A tryptophan on a strand of the target, a bacterial DUF192 domain-containing protein, marked a site that also held nonpolar residues and arginine-bearing loops. The binder was a 121-residue nanobody, with residues numbered sequentially along each chain. All structures and binding effects described here were computed, and none was measured.

Target sequence: MTMRFDAVVSVRFLQSAEGGRRTDIVGQVYACPLFVAGRVFACRVLLQEGRAVLGESYELPVAFLFPEDALAVANVGEGVSLWEGRTIARGRILRVAWRRLQE

Starting nanobody: QVQLQESGGGLEQPGGSLRLSCATSGVTSSIFLIGWYRQAPGKQRELVATFLIGGITHYADFVEGRFTISRDNAKNTVYLQMNGLRPEDTAVYYCHAFAYDPGGSGNKEYWGQGTQVTVSS

Structure prediction before any mutation:
């Protein structure tokens, strides 16, 4: 399986006391909604360390389920949040992958 | 947990219509994405339409305005209204959902068993 990434985000996972998850995330890949520019998109994020610790910040590669729709509004510097029934992480877009226009 | 049950498939003529239903049960309030995929024999499963949290819909290009996804929250049911059916729409249609797990095991993906749609003269 090849994991293709459409963007990189820098996010901090909220503490439980801030309304985040109750436990750390364990796993290499985590699927969730991502909010950006007032829109929501399904995505998978890569957790290179195999986990995300509550309260910690990470630079995460992101693969969108529908990349063209998401990339139409996901600009560098835009605020983002990850969601699991509530906001669980907040941050910004660091980098966006270009496909056709960069040729 | 979430369970998905499709219905409404069948045989139809070109130009005809069908409405597919996906009944959801279990922790349905945790669903943040739900929609339809299809798989024709010998082909990979492909997106048809989705309904995202916040009421946002997405359609594959091949739909060309012929299909409409909708939701009845009181019945916990998502519909795919298919109009202008063509022979190339022949496939097994699957209901698909992503849901968060309030117990903290992460977001999970769910599939129904599928319902056959056949379009032939």
């Amino acid at each position: 399986m090849t994991m293709r990434f459409d963007a990189v985000v820098s996010v901090r996972f909220l503490q439980s006391a801030e309304g985040g998850r109750r436990t750390d995330i364990v796993g290499q890949v985590y699927a969730c909604p991502l909010f950006v520019a007032g829109r929501v998109f399904a995505c998978r994020v890569l957790l290179q360390e195999g986990r995300a610790v509550l309260g910690e910040s990470y630079e995460l590669p992101v693969a969108f389920l529908f990349p063209e729709d998401a990339l139409a509004v996901a600009n560098v510097g835009e605020g983002v949040s990850l969601w699991e029934g509530r906001t669980i992480a907040r941050g910004r877009i660091l980098r966006v992958a270009w496909r056709r226009l960069q040729e | 947990q979430v369970q998905l049950q499709e219905s409404g498939g069948g045989l139809e003529q070109p130009g005809g219509s069908l409405r597919l239903s996906c009944a959801t049960s279990g922790v349905t309030s945790s669903i943040f994405l739900i929609g339809w995929y299809r798989q024709a024999p010998g082909k990979q499963r492909e997106l048809v339409a989705t309904f995202l949290i916040g009421g946002i819909t997405h359609y594959a290009d091949f739909v060309e305005g012929r299909f409409t996804i909708s939701r009845d929250n009181a019945k916990n049911t998502v519909y795919l209204q298919m109009n202008g059916l063509r022979p190339e729409d022949t496939a097994v249609y699957y209901c698909h959902a992503f849901a968060y797990d309030p117990g903290g095991s992460g977001n999970k993906e769910y599939w129904g068993q599928g319902t056959q749609v056949t379009v032939s003269s």

Round 1 made the CDR2 swap I56V in the starting design, which had no reliable pose from which to read contacts. Against the target, the variant was predicted to perform better than the start, and it became the current lead. V56 made no consistent contact, so the contacts left the gain unexplained.

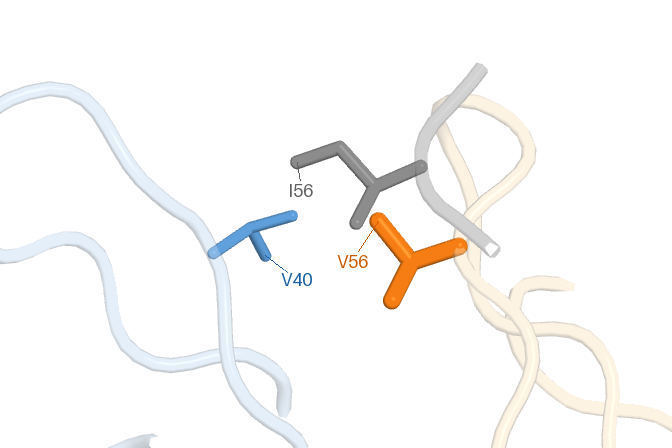
I56V beside target V40, with the old side chain gray, the new one orange and the target's residues blue. Only one of the repeated predictions is pictured each time, with dashes for its possible hydrogen bonds; only those that persist from model to model count as bonds in the text.

Round 2 paired Y100A with G104Q in CDR3. Y100 had packed against target W83, E84 and G85, while the G104 backbone hydrogen-bonded to target R21 and T23. The swaps decreased predicted affinity and were dropped. No dependable pose emerged, perhaps because alanine lacked the ring's packing surface or glutamine restricted the loop.

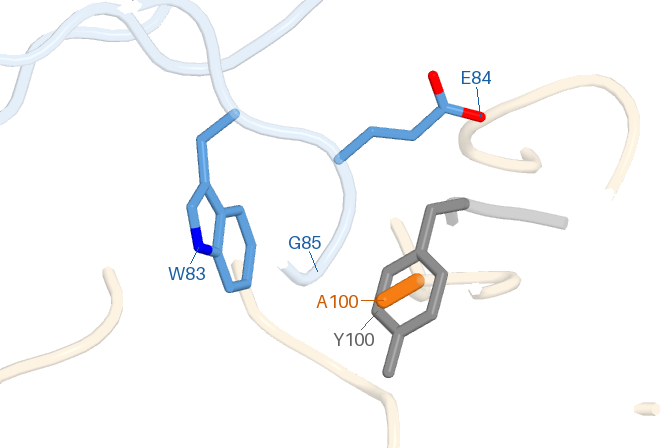
Y100A with target W83, E84 and G85.

Round 3 combined H58M in CDR2 with N107Y in CDR3. H58 had rested on target F66, and N107 had hydrogen-bonded with target Y30, A31 and E84. The pair badly hurt modelled binding. The variant could not be placed reliably; tyrosine may have been too bulky for asparagine's niche, though neither swap was isolated.

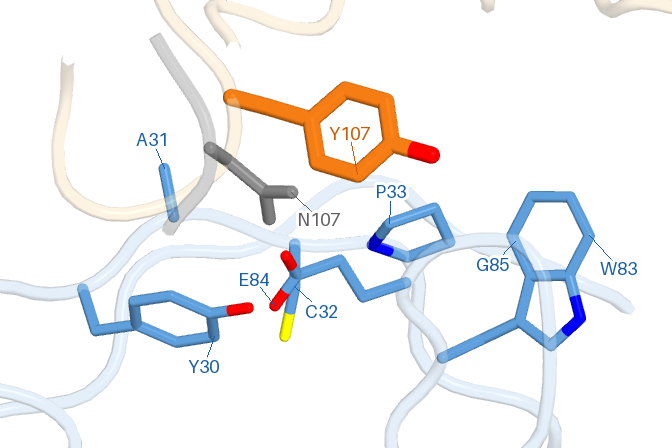
N107Y with target Y30, A31, W83 and E84.

Round 4 introduced D101N and P102D in CDR3, where D101 had grazed target E84 and P102 had no lasting contact. Predicted affinity improved greatly, making this the current lead. N101 brushed target R21, and D102 formed a salt bridge with target R22, despite lying near the like-charged target E84. Binder F32 moved from target W83 to A31, binder L33 and V56 picked up target A42 and V40 respectively, and binder N107 lost its hydrogen bond to target Y30. Moving the negative charge toward the arginines probably helped, although the swaps shared the credit.

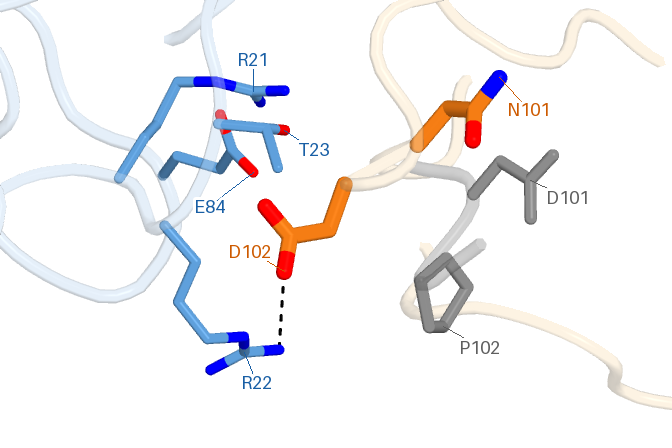
D101N and P102D near target R21, R22, T23 and E84, with the old binder laid onto the new pose.

Round 5 tried D102E and S105W in CDR3. D102 had held the salt bridge to target R22, and S105 had skimmed target V26. The pair was expected to make the binder far inferior to the current lead. No clear pose remained, suggesting that the longer acid misplaced its charge or that the indole lacked room.

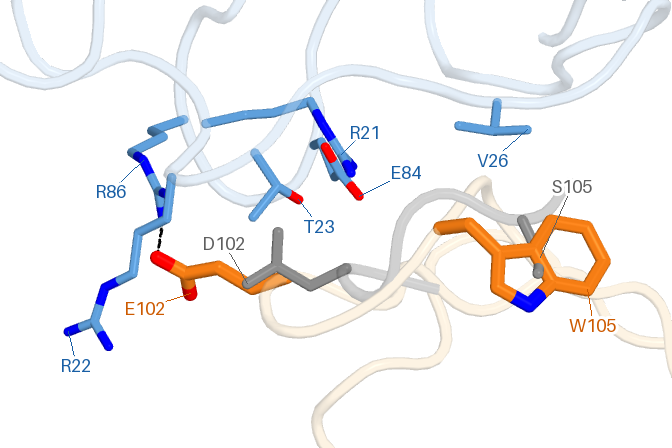
D102E and S105W with target R21, R22, V26 and R86.

Round 6 joined L33Q in CDR1 to N101D. L33 had packed against target A42, and N101 had lightly touched target R21. The variant performed far worse than the current lead in the prediction, with no settled pose. Glutamine may have been too polar for that contact, or the restored acid unwelcome near target E84.

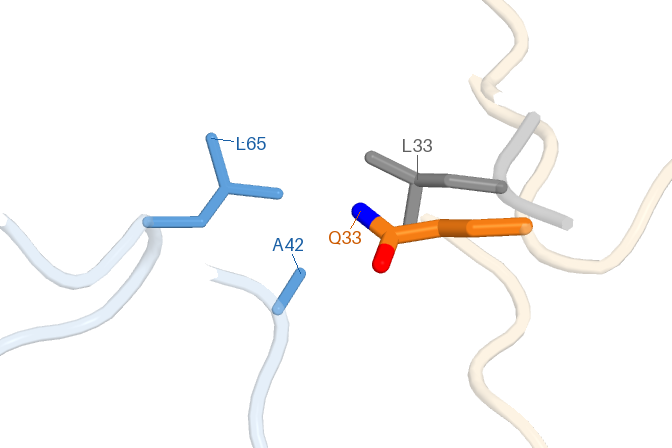
L33Q with target A42 and L65.

Round 7 tested H58W alone, replacing a histidine that lay against target F66 and D69. The swap sharply decreased computed affinity. The pose became uncertain, plausibly because the larger ring system did not fit between the proteins.

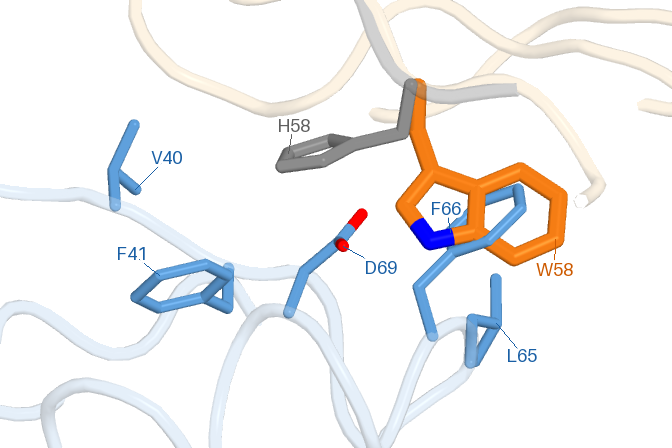
H58W near target F41, F66 and D69, with the variant laid onto the earlier pose.

Round 8 made N107L, where asparagine had packed against target Y30 and A31 and hydrogen-bonded to the A31 backbone. The swap was predicted to hurt binding severely and gave no trustworthy pose. Leucine is similar in size but has no hydrogen-bonding side chain, which pointed to the lost amide as the cause.

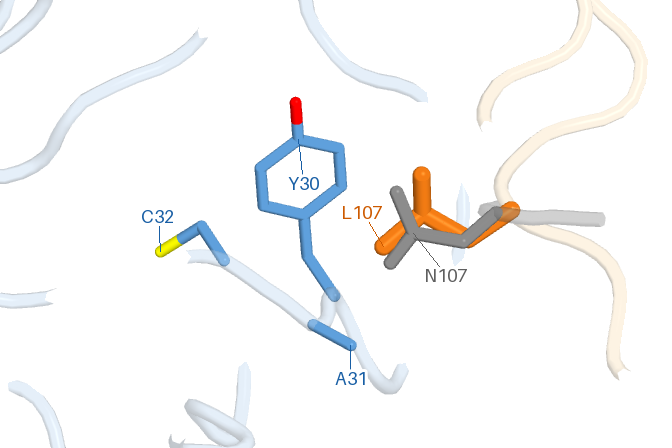
N107L near target Y30, A31 and C32, with the variant laid onto the earlier pose.

Round 9 put I53R into CDR2, where isoleucine had nestled among target P33, F35, V40 and W83. Modelled affinity fell far below that of the current lead. No convincing pose was found, probably because a long, charged side chain suited this hydrophobic patch poorly.

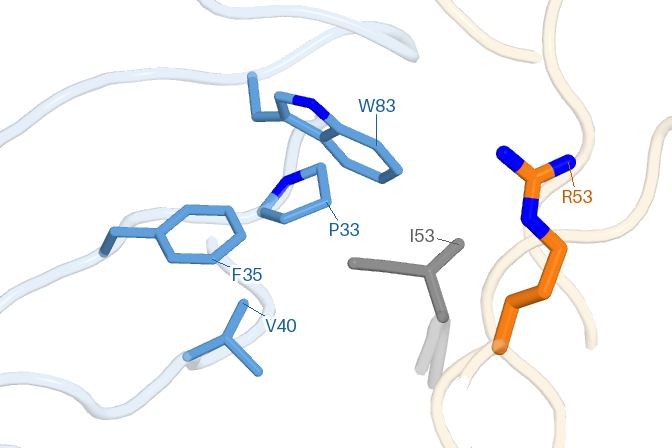
I53R with target P33, F35, V40 and W83.

Round 10 combined Y100Q and G104Q. Y100 had lain against target E84 and G85, and G104 had only grazed target R21, T23 and D24. In predicted binding, the pair left the nanobody far inferior to the current lead. The pose was again unresolved. As in round 2, the loss of the ring could not be separated from the loss of glycine's flexibility.

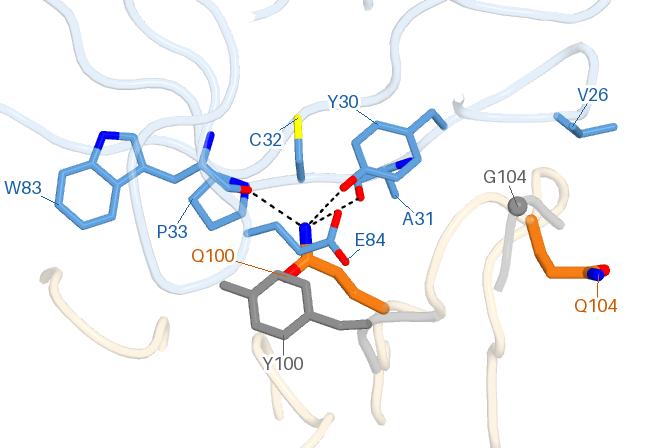
Y100Q and G104Q with target V26, Y30, P33, W83 and E84.

Round 11 exchanged neighboring isomers in CDR2 through L52I and I53L. L52 had covered target V40, F41 and A42, and I53 the hydrophobic patch around target P33. The variant was computed to perform far worse than the current lead. I52 lost target V40, L53 kept only target F35 and W83, and binder V56 also left V40. The binder's N101 backbone gained a hydrogen bond to target R21, apparently too little to offset the poorer fit of the altered branching.

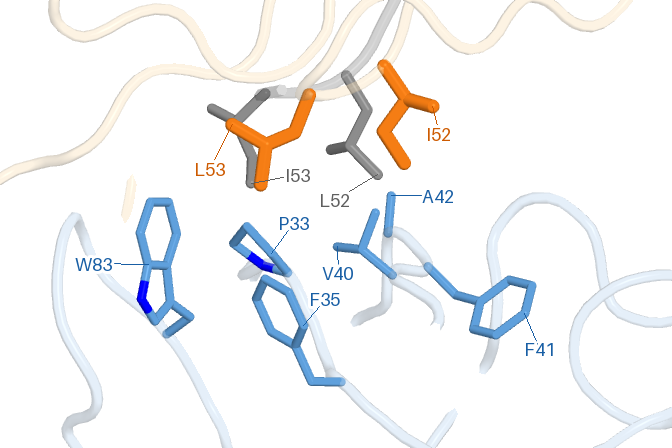
L52I and I53L with target P33, F35, V40, F41, A42 and W83.

Round 12 shortened two side chains with I53V and N107S. I53 had filled the same patch, while N107 had contacted target Y30 and A31. Together the swaps greatly decreased predicted affinity. V53 retained target P33 and W83, and S107 kept the hydrogen bond to the target's A31 backbone but lost asparagine's packing. Binder L33 gained target L65, while binder V56 lost target V40. A hydrogen bond alone may not have sufficed at position 107.

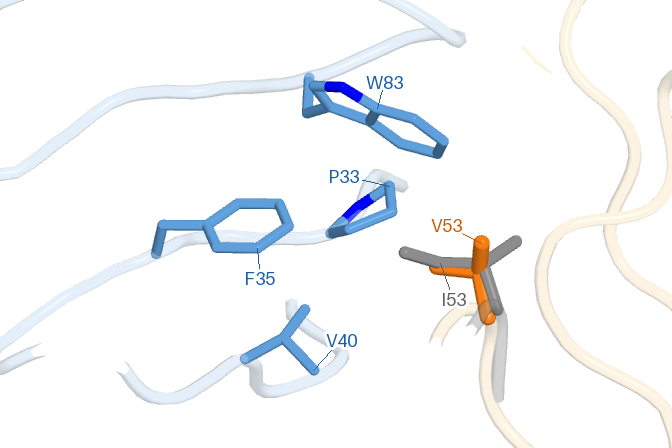
I53V with target P33, F35, V40 and W83.

Round 13 paired I53V with F98L in CDR3. I53 had touched target P33, F35, V40 and W83, and F98 had packed against target A31 and R44. The pair helped modelled binding and was carried forward as the current lead. V53 touched only target P33, and L98 scarcely reached target A31. However, binder H58 gained a hydrogen bond to target D69, and the binder's N101 backbone gained one to target Y30. Binder D102 now packed against target R21 and gave up its salt bridge to R22. The smaller side chains perhaps let the loops settle differently. The contrast with round 12 suggested that the swap accompanying I53V mattered.

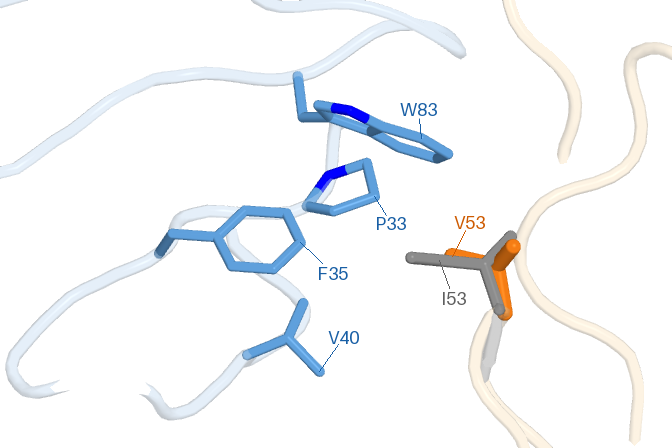
I53V among target P33, F35, V40 and W83.

Round 14 introduced L33R and S105R. L33 had packed against target A42 and L65, and S105 had brushed target V26 and G27. Predicted affinity was greatly diminished versus the current lead. The pose shifted, R33 only grazed target L65, R105 found no stable partner, and binder N101 lost its bond to target Y30. Arginine probably suited the nonpolar contact poorly, and added positive charge may have been unfavorable near an arginine-rich site.

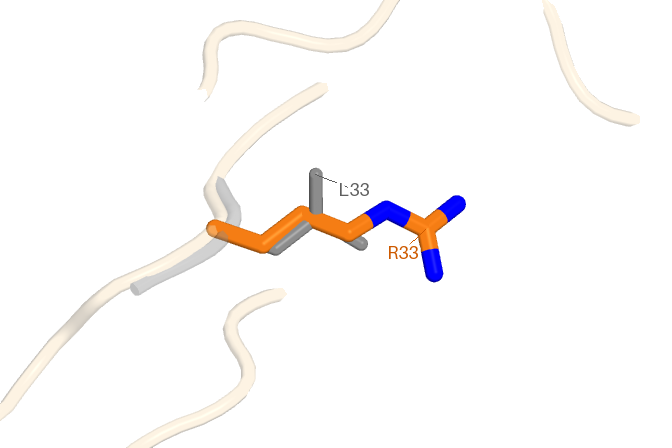
L33R, with the old binder laid onto the new pose and no target residue close enough to draw.

Round 15 tried V53P and Y100V. V53 had touched target P33, while Y100 had packed against target P33, W83 and E84 and hydrogen-bonded to the G85 backbone. The resulting binder was modelled as far inferior to the current lead. P53 reached target P33 and W83, but V100 kept only target E84. Binder F32 left target A31 for W83 and E84, and binder N101 and D102 lost contacts with target Y30 and R21 respectively. Losing tyrosine's reach seemed the likelier cause, although proline could also have strained CDR2.

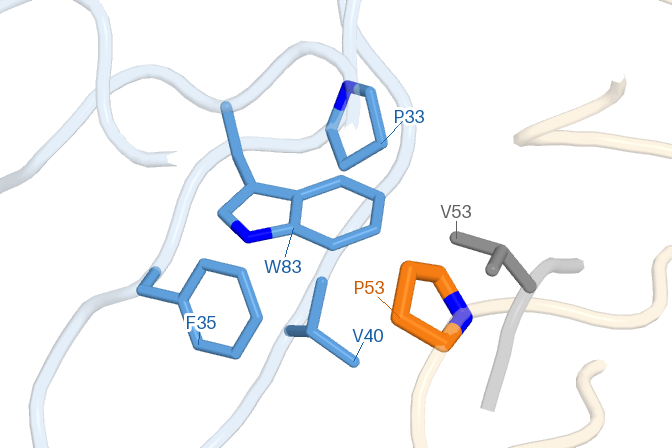
V53P with target P33, F35, V40 and W83.

Round 16 made N101W and D102W. The N101 backbone had hydrogen-bonded to target R21 and Y30. D102 had formed salt bridges with target R21 and R86 and hydrogen bonds with target R22 and T23. The variant was predicted to perform far worse than the current lead. W101 merely brushed target R21, and W102 hydrogen-bonded to target E84. Binder G103 lost its backbone bond to target T23, while binder G104 gained one to target V26. Dismantling the aspartate's polar network likely outweighed the new bonds.

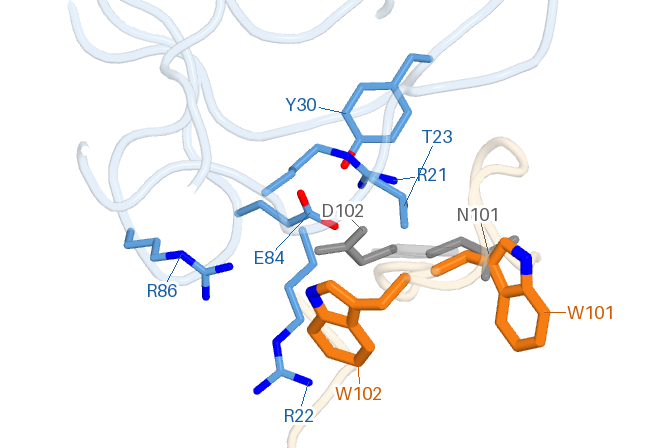
N101W and D102W with target R21, R22, T23, Y30, E84 and R86.

Round 17 tested F32Y in CDR1, where phenylalanine had rested on target A31, C32 and P33. The swap steeply decreased computed affinity and left no credible pose. The added hydroxyl presumably found neither room nor a partner on that nonpolar surface.

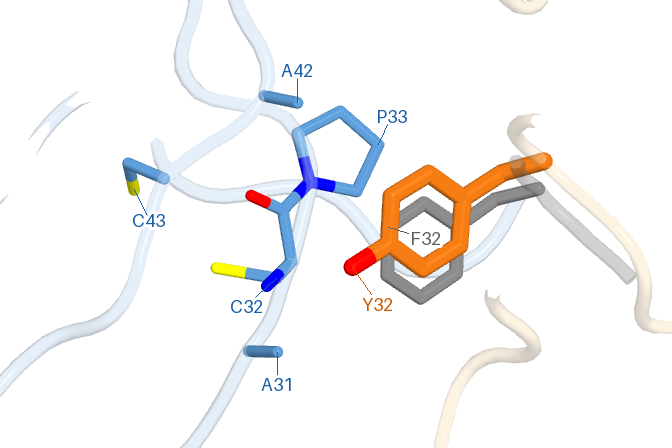
F32Y with target A31, C32, P33, A42 and C43.

The best design overall came from round 13 and carried I53V, I56V, F98L, D101N and P102D. It was predicted to bind far better than the start, with a confidently modelled interface.

Final nanobody: QVQLQESGGGLEQPGGSLRLSCATSGVTSSIFLIGWYRQAPGKQRELVATFLVGGVTHYADFVEGRFTISRDNAKNTVYLQMNGLRPEDTAVYYCHALAYNDGGSGNKEYWGQGTQVTVSS

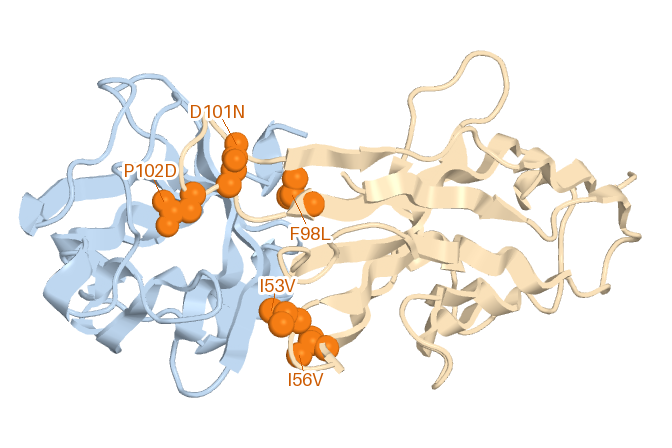
The whole final complex, with the target pale blue, the binder pale orange and the side chains that differ from the start as orange spheres.

The predictions favored a binder with closely fitted nonpolar packing: F32 on target A31 to P33, L33 on target A42 and L65, L52 along target V40 to A42, and a compact V53 on target P33, accompanied by L98. Binder H58 paired with target D69 and joined binder T50 and framework L47 around target F66.

In CDR3, they favored tyrosine at 100 against target W83, a neutral residue at 101 followed by aspartate at 102 facing the target's arginines, and asparagine at 107 both packing and hydrogen-bonding at target A31. Binder G103 and G106 supplied backbone bonds to target T23 and V26. The predictions disfavored variants that put polar or charged groups on the nonpolar contacts, added bulk at binder positions 58, 102, 105 or 107, or removed the Y100 ring, though several of these lessons rested on paired swaps.